The target is a DUF3168 domain-containing protein from Azospirillum doebereinerae.

Target sequence: MRLEAFQDRLHDAGLGTAGIDLFTYAMPSSAIEGVMLRATQTPTPINHEMPGYFPAGSFQLVVRAPDPDSGFTKVQACTVALDIRSETVGGYHVHHCRPRHLPLVSPQADGAGLEFAVTFDVNFSLD

Starting nanobody, numbered sequentially along the chain: QVQLQESGGGLVQAGGSLRLSCAASGNSYDRGLMGWYRQAPGKEREFVAAITINGLTVYADSVKGRFTISRDNAKNTVYLQMNSLKPEDTAVYYCASGFGKYWGQGTQVTVSS

Computed backbone of the complex, before any changes:
Amino acid sequence: MRLEAFQDRLHDAGLGTAGIDLFTYAMPSSAIEGVMLRATQTPTPINHEMPGYFPAGSFQLVVRAPDPDSGFTKVQACTVALDIRSETVGGYHVHHCRPRHLPLVSPQADGAGLEFAVTFDVNFSLD
Amino acid sequence: QVQLQESGGGLVQAGGSLRLSCAASGNSYDRGLMGWYRQAPGKEREFVAAITINGLTVYADSVKGRFTISRDNAKNTVYLQMNSLKPEDTAVYYCASGFGKYWGQGTQVTVSS
């Protein structure tokens, strides 16, 4: 699943600018603020008896922010923008896209701020 | 720089309504997400509601169904319609933008029983 279409939803909501503070797949390690969509370590299964249907897709939203208030607000807004029900997104029929859990919060590697992570479950079909 | 000015606070009886306004100026990127927070005396500041540039809304559970956030992008203004007010809604209400980078000075809301 290509994550660029989900990035476009964040951009259209005013939640970041691609290449500046909104990224897909990788974010610069030096970025202390930003939003990223990345693949999970769990590959999306293929059901060869139902080709083009993927009920168990996933991706991760990652938010870096300097403090809890800005981080939780940004992660909540991104979560609303990514909460999809029965829409076409970038050539996918997204039946639903929903957060799996509340945000996981951890310090950034250099201690300059916080990192927020939310995994999304995506049930989708190819268009 | 983003500058935020709240208005519309005041004293109201329980069950009443108020409408807060937040006029914003400055960088349109930093105004992509705007919202309201509140702080009661002796309590931590808490999230109330937020709205994206394209109209997606988020509410705290304590205000869902009673409060409505909206925005007028032509006027760079965000509104909080507060209905069915309770004494526990008494707080200073702050407008925020830029993911909490920019804050207004706050407006007092007092709900009497």

All structures and outcomes below are computed predictions, and none has been measured in an experiment.

## Variant 1: Position 99

The CDR3 swap F99W is expected to hurt. The nanobody's Phe99 rests against target Leu15 and Lys74, but with tryptophan the calculation finds no reliable binding arrangement. The larger ring may be hard to accommodate in this sequence context. The starting design remains the parent sequence.

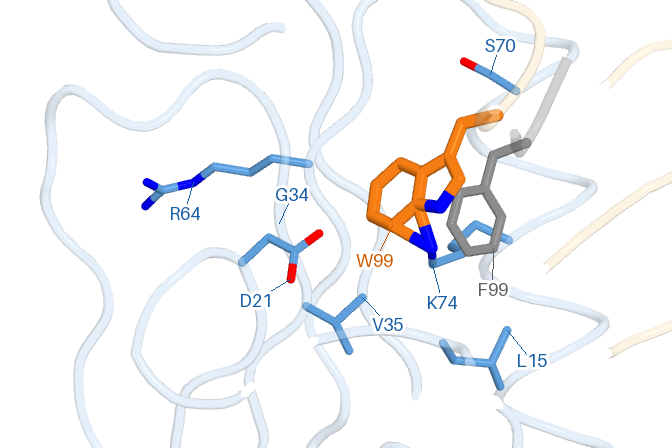
F99W near target Leu15, Asp21 and Lys74, with the old side chain in gray, the new one in orange and target residues in blue. These views use one predicted model apiece and draw its polar contacts as dashes; only those that persist from model to model count as bonds in the text.

## Variant 2: Positions 53 and 101

With I53V and K101R, predicted affinity is lower. In the parent, Ile53 of CDR2 touches target Ala13, and Lys101 of CDR3 forms a salt bridge with target Glu33. Valine offers less nonpolar surface, while arginine keeps the charge. The variant cannot be placed with confidence, so the cause is unclear, and both swaps are dropped.

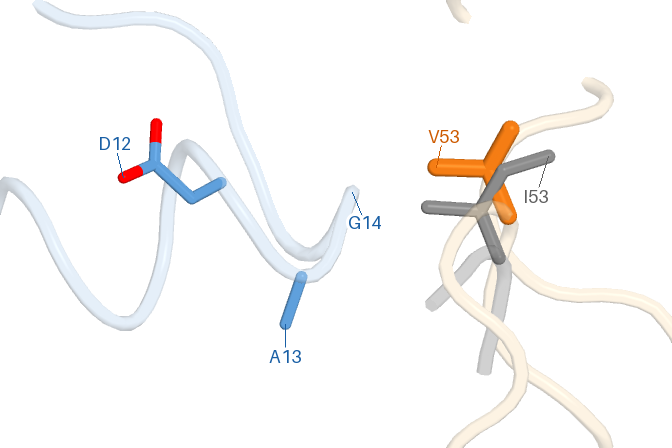
I53V beside target Asp12, Ala13 and Gly14.

## Variant 3: Positions 52 and 54

The CDR2 pair T52I and N54S is disfavored by the calculation. The nanobody's Thr52 and Asn54 both lie against Ala13 on a target helix. One swap adds branched bulk and the other shortens a polar side chain, and either could disturb that fit. No dependable complex emerges, and the parent sequence stays.

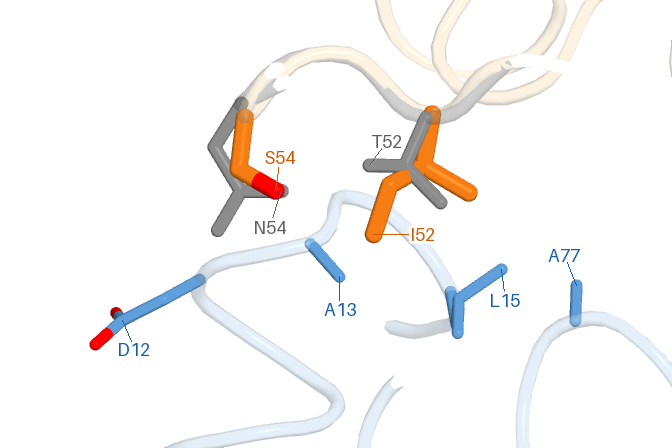
T52I and N54S near target Ala13, Leu15 and Ala77, overlaid on the parent's pose.

## Variant 4: Position 33

Computed binding goes down with L33G. Leu33 of CDR1 nestles against target Leu15, Thr73 and Ala77, a largely nonpolar patch that suits leucine. Glycine removes the side chain, probably leaving a gap, and the binding mode becomes uncertain. Leucine is retained.

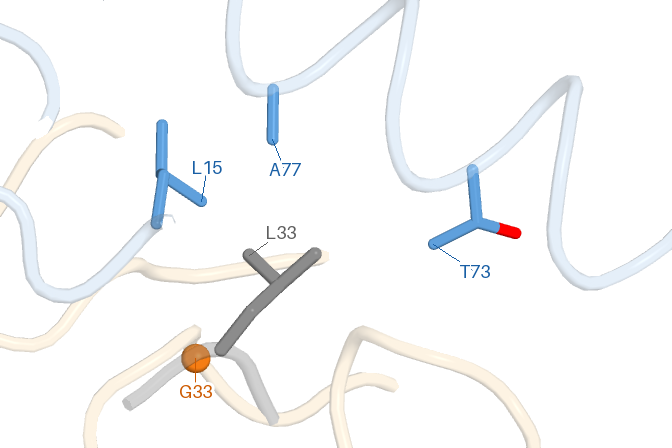
L33G facing target Leu15, Thr73 and Ala77, superimposed on the parent's pose.

## Variant 5: Position 52

T52M is predicted to be advantageous. In CDR2, Thr52 reaches only target Ala13, whereas Met52 also contacts Leu15, Ala77 and Val80. Methionine is long, flexible and unbranched, which plausibly lets it extend into a hydrophobic patch beyond threonine's reach. Elsewhere, the backbone of the nanobody's Phe99 gains a hydrogen bond to target Ser70. This variant becomes the parent sequence.

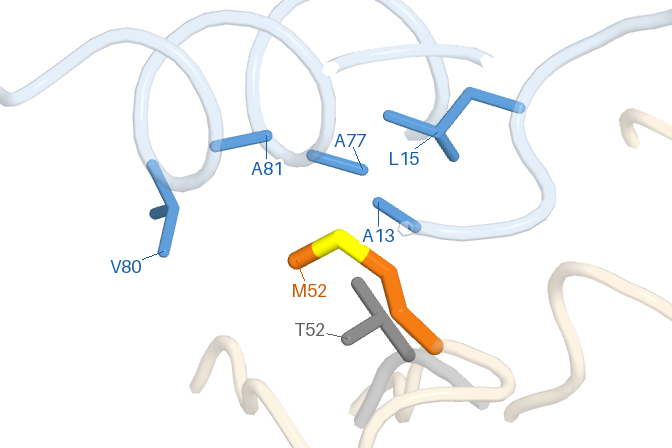
T52M among target Ala13, Leu15, Ala77, Val80 and Ala81.

## Variant 6: Positions 33, 58 and 59

Together, L33H, V58G and Y59T are expected to hurt badly. The parent's Leu33 meets target Leu15, Lys74 and Ala77, and its Val58, in CDR2, leans on target Gln76 and Val80. Neighboring Tyr59 makes no lasting contact. A polar ring at 33 and a missing side chain at 58 are the likely liabilities, though the variant yields no trustworthy structure to confirm this. It is discarded.

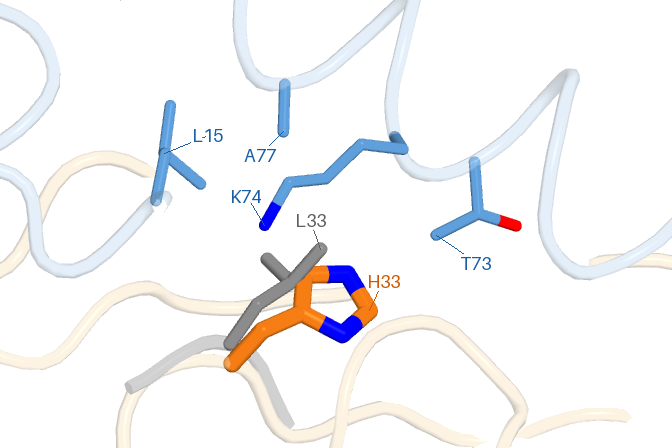
L33H near target Leu15, Thr73, Lys74 and Ala77, shown on the parent's pose.

## Variant 7: Positions 29 and 101

Y29W with K101R is predicted to be tolerated, with essentially no change. Tyr29 of CDR1 touches target Thr17, Ile20 and Asp21, hydrogen-bonding to the last, while Trp29 holds no steady contact. The nanobody's Ile53 also loses touch with target Gly14. Arg101, however, preserves the salt bridge to target Glu33. The lost contacts appear dispensable here, and with nothing gained overall, the parent sequence stands.

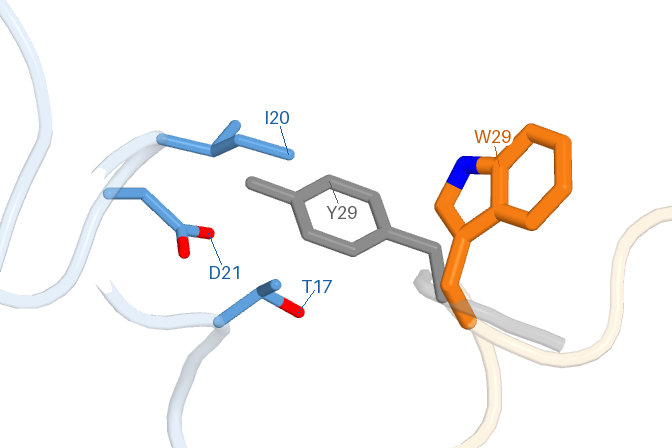
Y29W beside target Thr17, Ile20 and Asp21.

## Variant 8: Positions 32, 58 and 100

Predicted affinity is much lower with G32N, V58A and G100N. In the parent, Gly32 only grazes target Ala13 and Gly14, and Gly100 just brushes target Ser70. Alanine at 58 trims the side chain that meets target Gln76 and Val80, while replacing glycines can crowd or strain a loop. The calculation settles on no clear complex and cannot separate these effects. None of the swaps is kept.

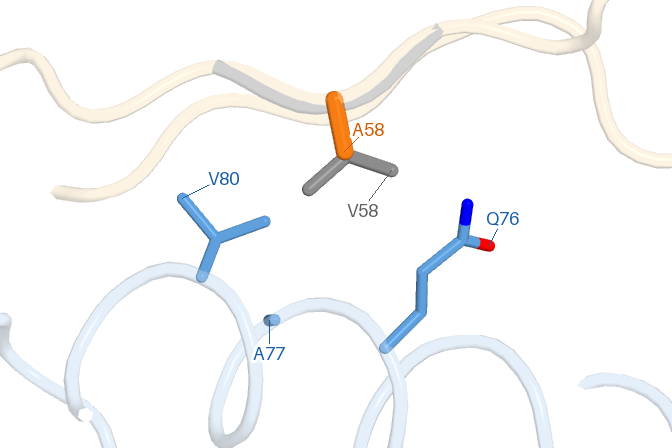
V58A near target Gln76, Ala77 and Val80, overlaid on the parent's pose.

## Variant 9: Positions 59, 99 and 100

The combination of Y59S, F99W and G100N is strongly favored by the calculation. The parent's Phe99 contacts target Val35 and Lys74, with a backbone hydrogen bond to Ser70. Trp99 trades that bond for one to target Asp21 and spreads across Glu33, Gly34, Val35, Val63, Ala65 and Lys74. Its broad ring suits these small and nonpolar strand residues, and unlike phenylalanine it has a ring NH to donate.

The nanobody's Asn100 now sits against target Ser70, Ser59 stays clear of the target as Tyr59 did, and Tyr29 no longer leans on target Asp21. Since F99W alone is disfavored in variant 1, tryptophan seems to need support from Met52, Ser59 or Asn100. All three swaps enter the parent sequence.

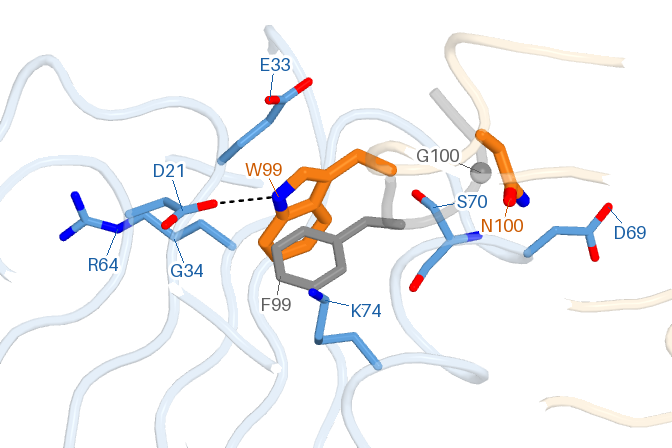
F99W and G100N near target Asp21, Glu33, Gly34, Ser70 and Lys74.

## Variant 10: Positions 32, 52 and 99

G32R, M52T and W99F are predicted to be very damaging. Two are reversions, removing the methionine that reaches target Leu15, Ala77 and Val80 and the tryptophan that bonds to target Asp21. The third puts a long, charged side chain close to target Ala13 and Gly14. Any of them could explain why no convincing complex forms, and the parent is unchanged.

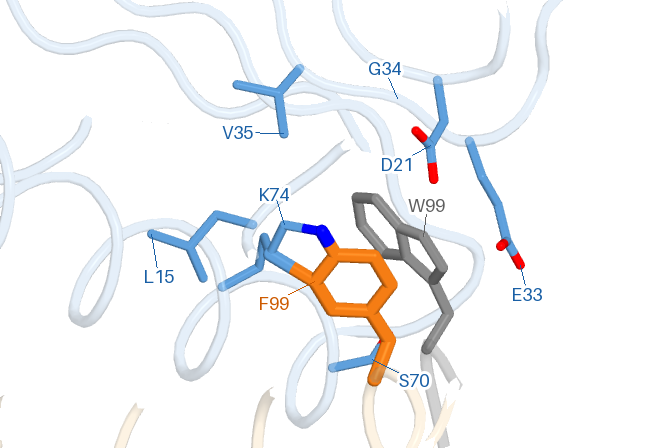
W99F with target Asp21, Glu33, Gly34, Val35 and Lys74.

## Variant 11: Position 56

With L56T alone, computed binding goes down sharply. Leu56 of CDR2 covers Val80 and Ala81 on a target helix. Threonine is shorter and carries a hydroxyl, so it probably covers this nonpolar surface poorly, and the nanobody's placement becomes unreliable. Leu56 stays.

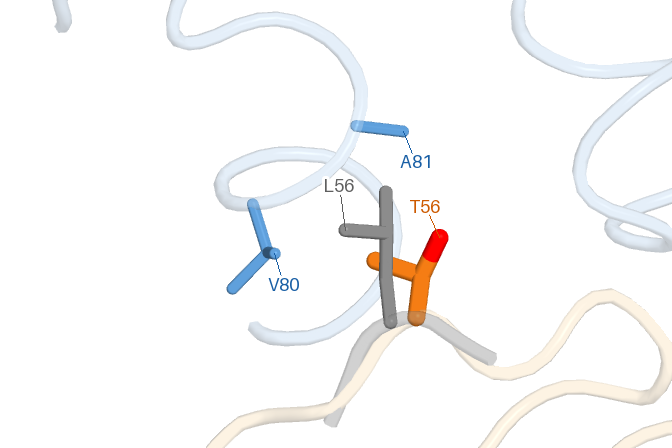
L56T next to target Val80 and Ala81.

## Variant 12: Positions 32, 57 and 101

The set G32K, T57I and K101R is strongly disfavored. The parent's Gly32 lies at the edge of the interface, and its Thr57 only skims target Val80. Arginine at 101 keeps the bridge to target Glu33 in variant 7, so suspicion falls more on the other two swaps. Without a credible complex, neither can be singled out, and the variant is set aside.

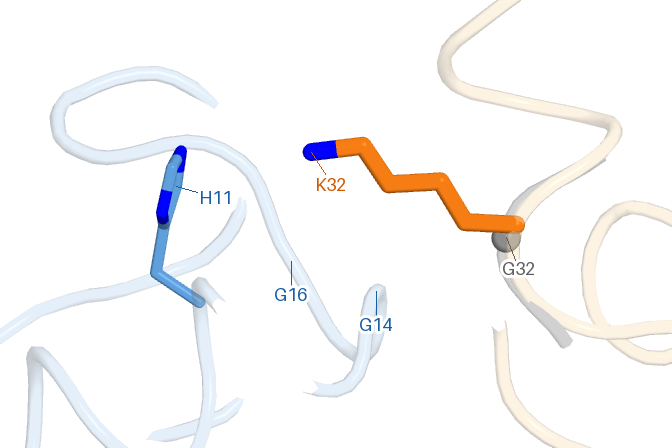
G32K near target His11, Gly14 and Gly16, superimposed on the parent's pose.

## Variant 13: Positions 33 and 58

L33D plus V58I leaves predicted affinity far lower. The parent's Leu33 is surrounded by target Leu15, Thr73, Lys74 and Ala77, and its Val58 meets target Gln76, Ala77 and Val80. Burying aspartate's charge is likely costly even with that lysine nearby. Isoleucine is the milder change, but its effect is not isolated. The binding mode is unresolved, and the parent sequence is kept.

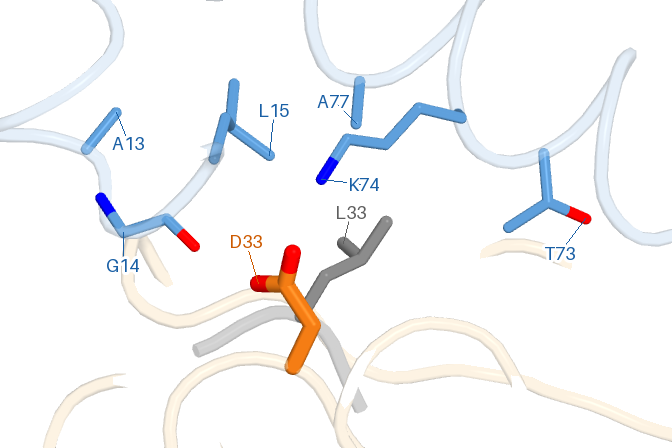
L33D among target Leu15, Thr73, Lys74 and Ala77.

## Variant 14: Positions 30 and 31

D30L and R31L together are expected to help. Neither CDR1 position makes steady contact with the target before or after the swaps, so the contacts do not explain the gain. Replacing two charged residues with leucines might alter the loop's shape, but that is conjecture. Both swaps are carried into the parent sequence.

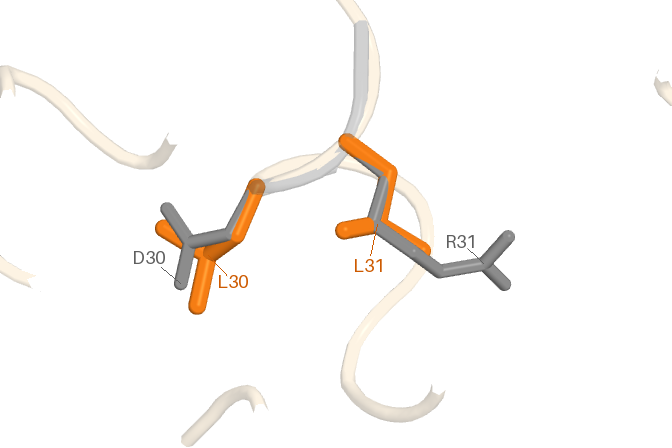
D30L and R31L, with no target residue close enough to be drawn.

## Variant 15: Positions 33, 50 and 53

Computed binding drops steeply with L33D, A50F and I53H. Aspartate again replaces the leucine facing target Leu15 and Ala77. In CDR2, a bulky ring replaces Ala50, which lightly touches target Thr73. Histidine replaces Ile53, which lies along target Ala13 and Gly14 and shares a backbone hydrogen bond with Ala13. Buried charge or crowding could be responsible, but no reliable arrangement is found. The swaps are dropped.

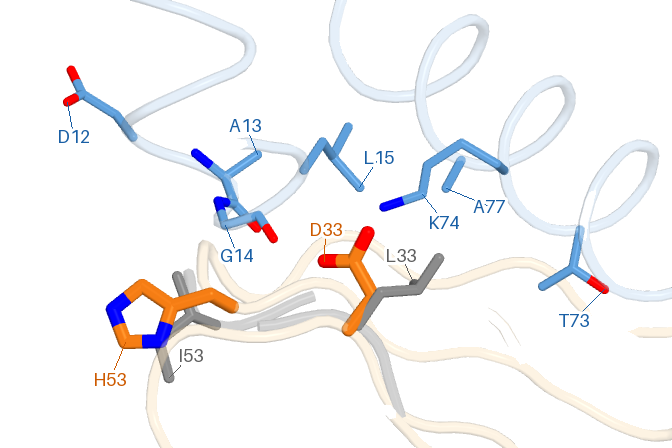
L33D and I53H near target Ala13, Gly14, Leu15 and Ala77, shown on the parent's pose.

## Variant 16: Position 58

V58S is predicted to be highly damaging. The nanobody's Val58 rests on target Gln76 and Ala77, and with serine the complex is no longer well defined. Losing valine's nonpolar bulk against the helix is a plausible cause, consistent with the disfavored variants carrying glycine or alanine here. The parent keeps Val58.

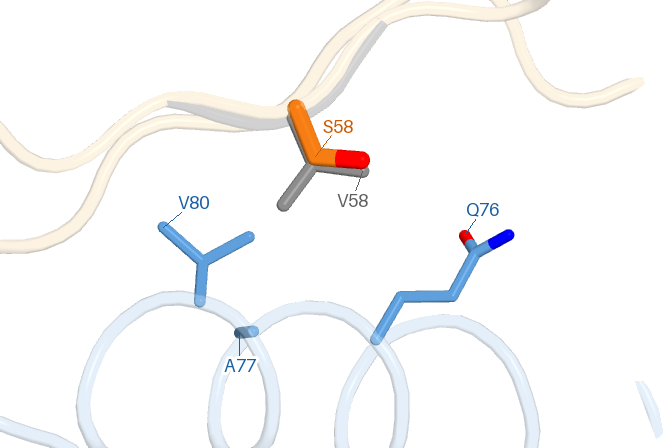
V58S near target Gln76, Ala77 and Val80, overlaid on the parent's pose.

## What this target wants from a binder

Variant 14 is the best design overall, carrying D30L, R31L, T52M, Y59S, F99W and G100N. Its interface is modelled with confidence, and its predicted binding is far better than that of the starting design.

Final sequence: QVQLQESGGGLVQAGGSLRLSCAASGNSYLLGLMGWYRQAPGKEREFVAAIMINGLTVSADSVKGRFTISRDNAKNTVYLQMNSLKPEDTAVYYCASGWNKYWGQGTQVTVSS

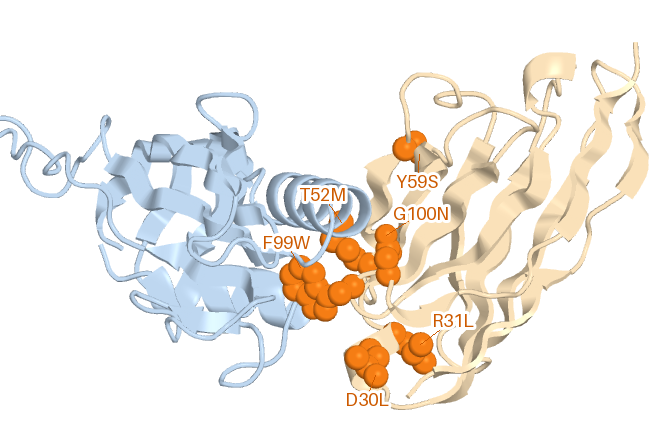
The final complex, with the target in pale blue, the nanobody in pale orange and side chains that differ from the start as orange spheres.

The predictions favor nonpolar coverage of target Ala13, Leu15 and the helix face from Thr73 to Ala81. The nanobody supplies this with Leu33, a long and flexible Met52, Ile53, Leu56 and Val58. Its framework contributes too: Phe47 touches target Thr73, and Tyr37 hydrogen-bonds to Thr73 and the backbone of Asp69.

In CDR3, the calculation favors Trp99 reaching the target's strands and Asp21, though only in a sequence that also has Met52, Ser59 and Asn100. A positive residue at nanobody position 101, lysine or arginine, pairs with target Glu33. Leucines at nanobody positions 30 and 31 are favored as a pair, for reasons the contacts leave open.

The clearest predicted penalties come from removing the nanobody's side chain at 33 or making those at 56 and 58 smaller and polar. Polar or charged residues at 33 and replacements for Gly32 also look best avoided, though these appear only alongside other swaps.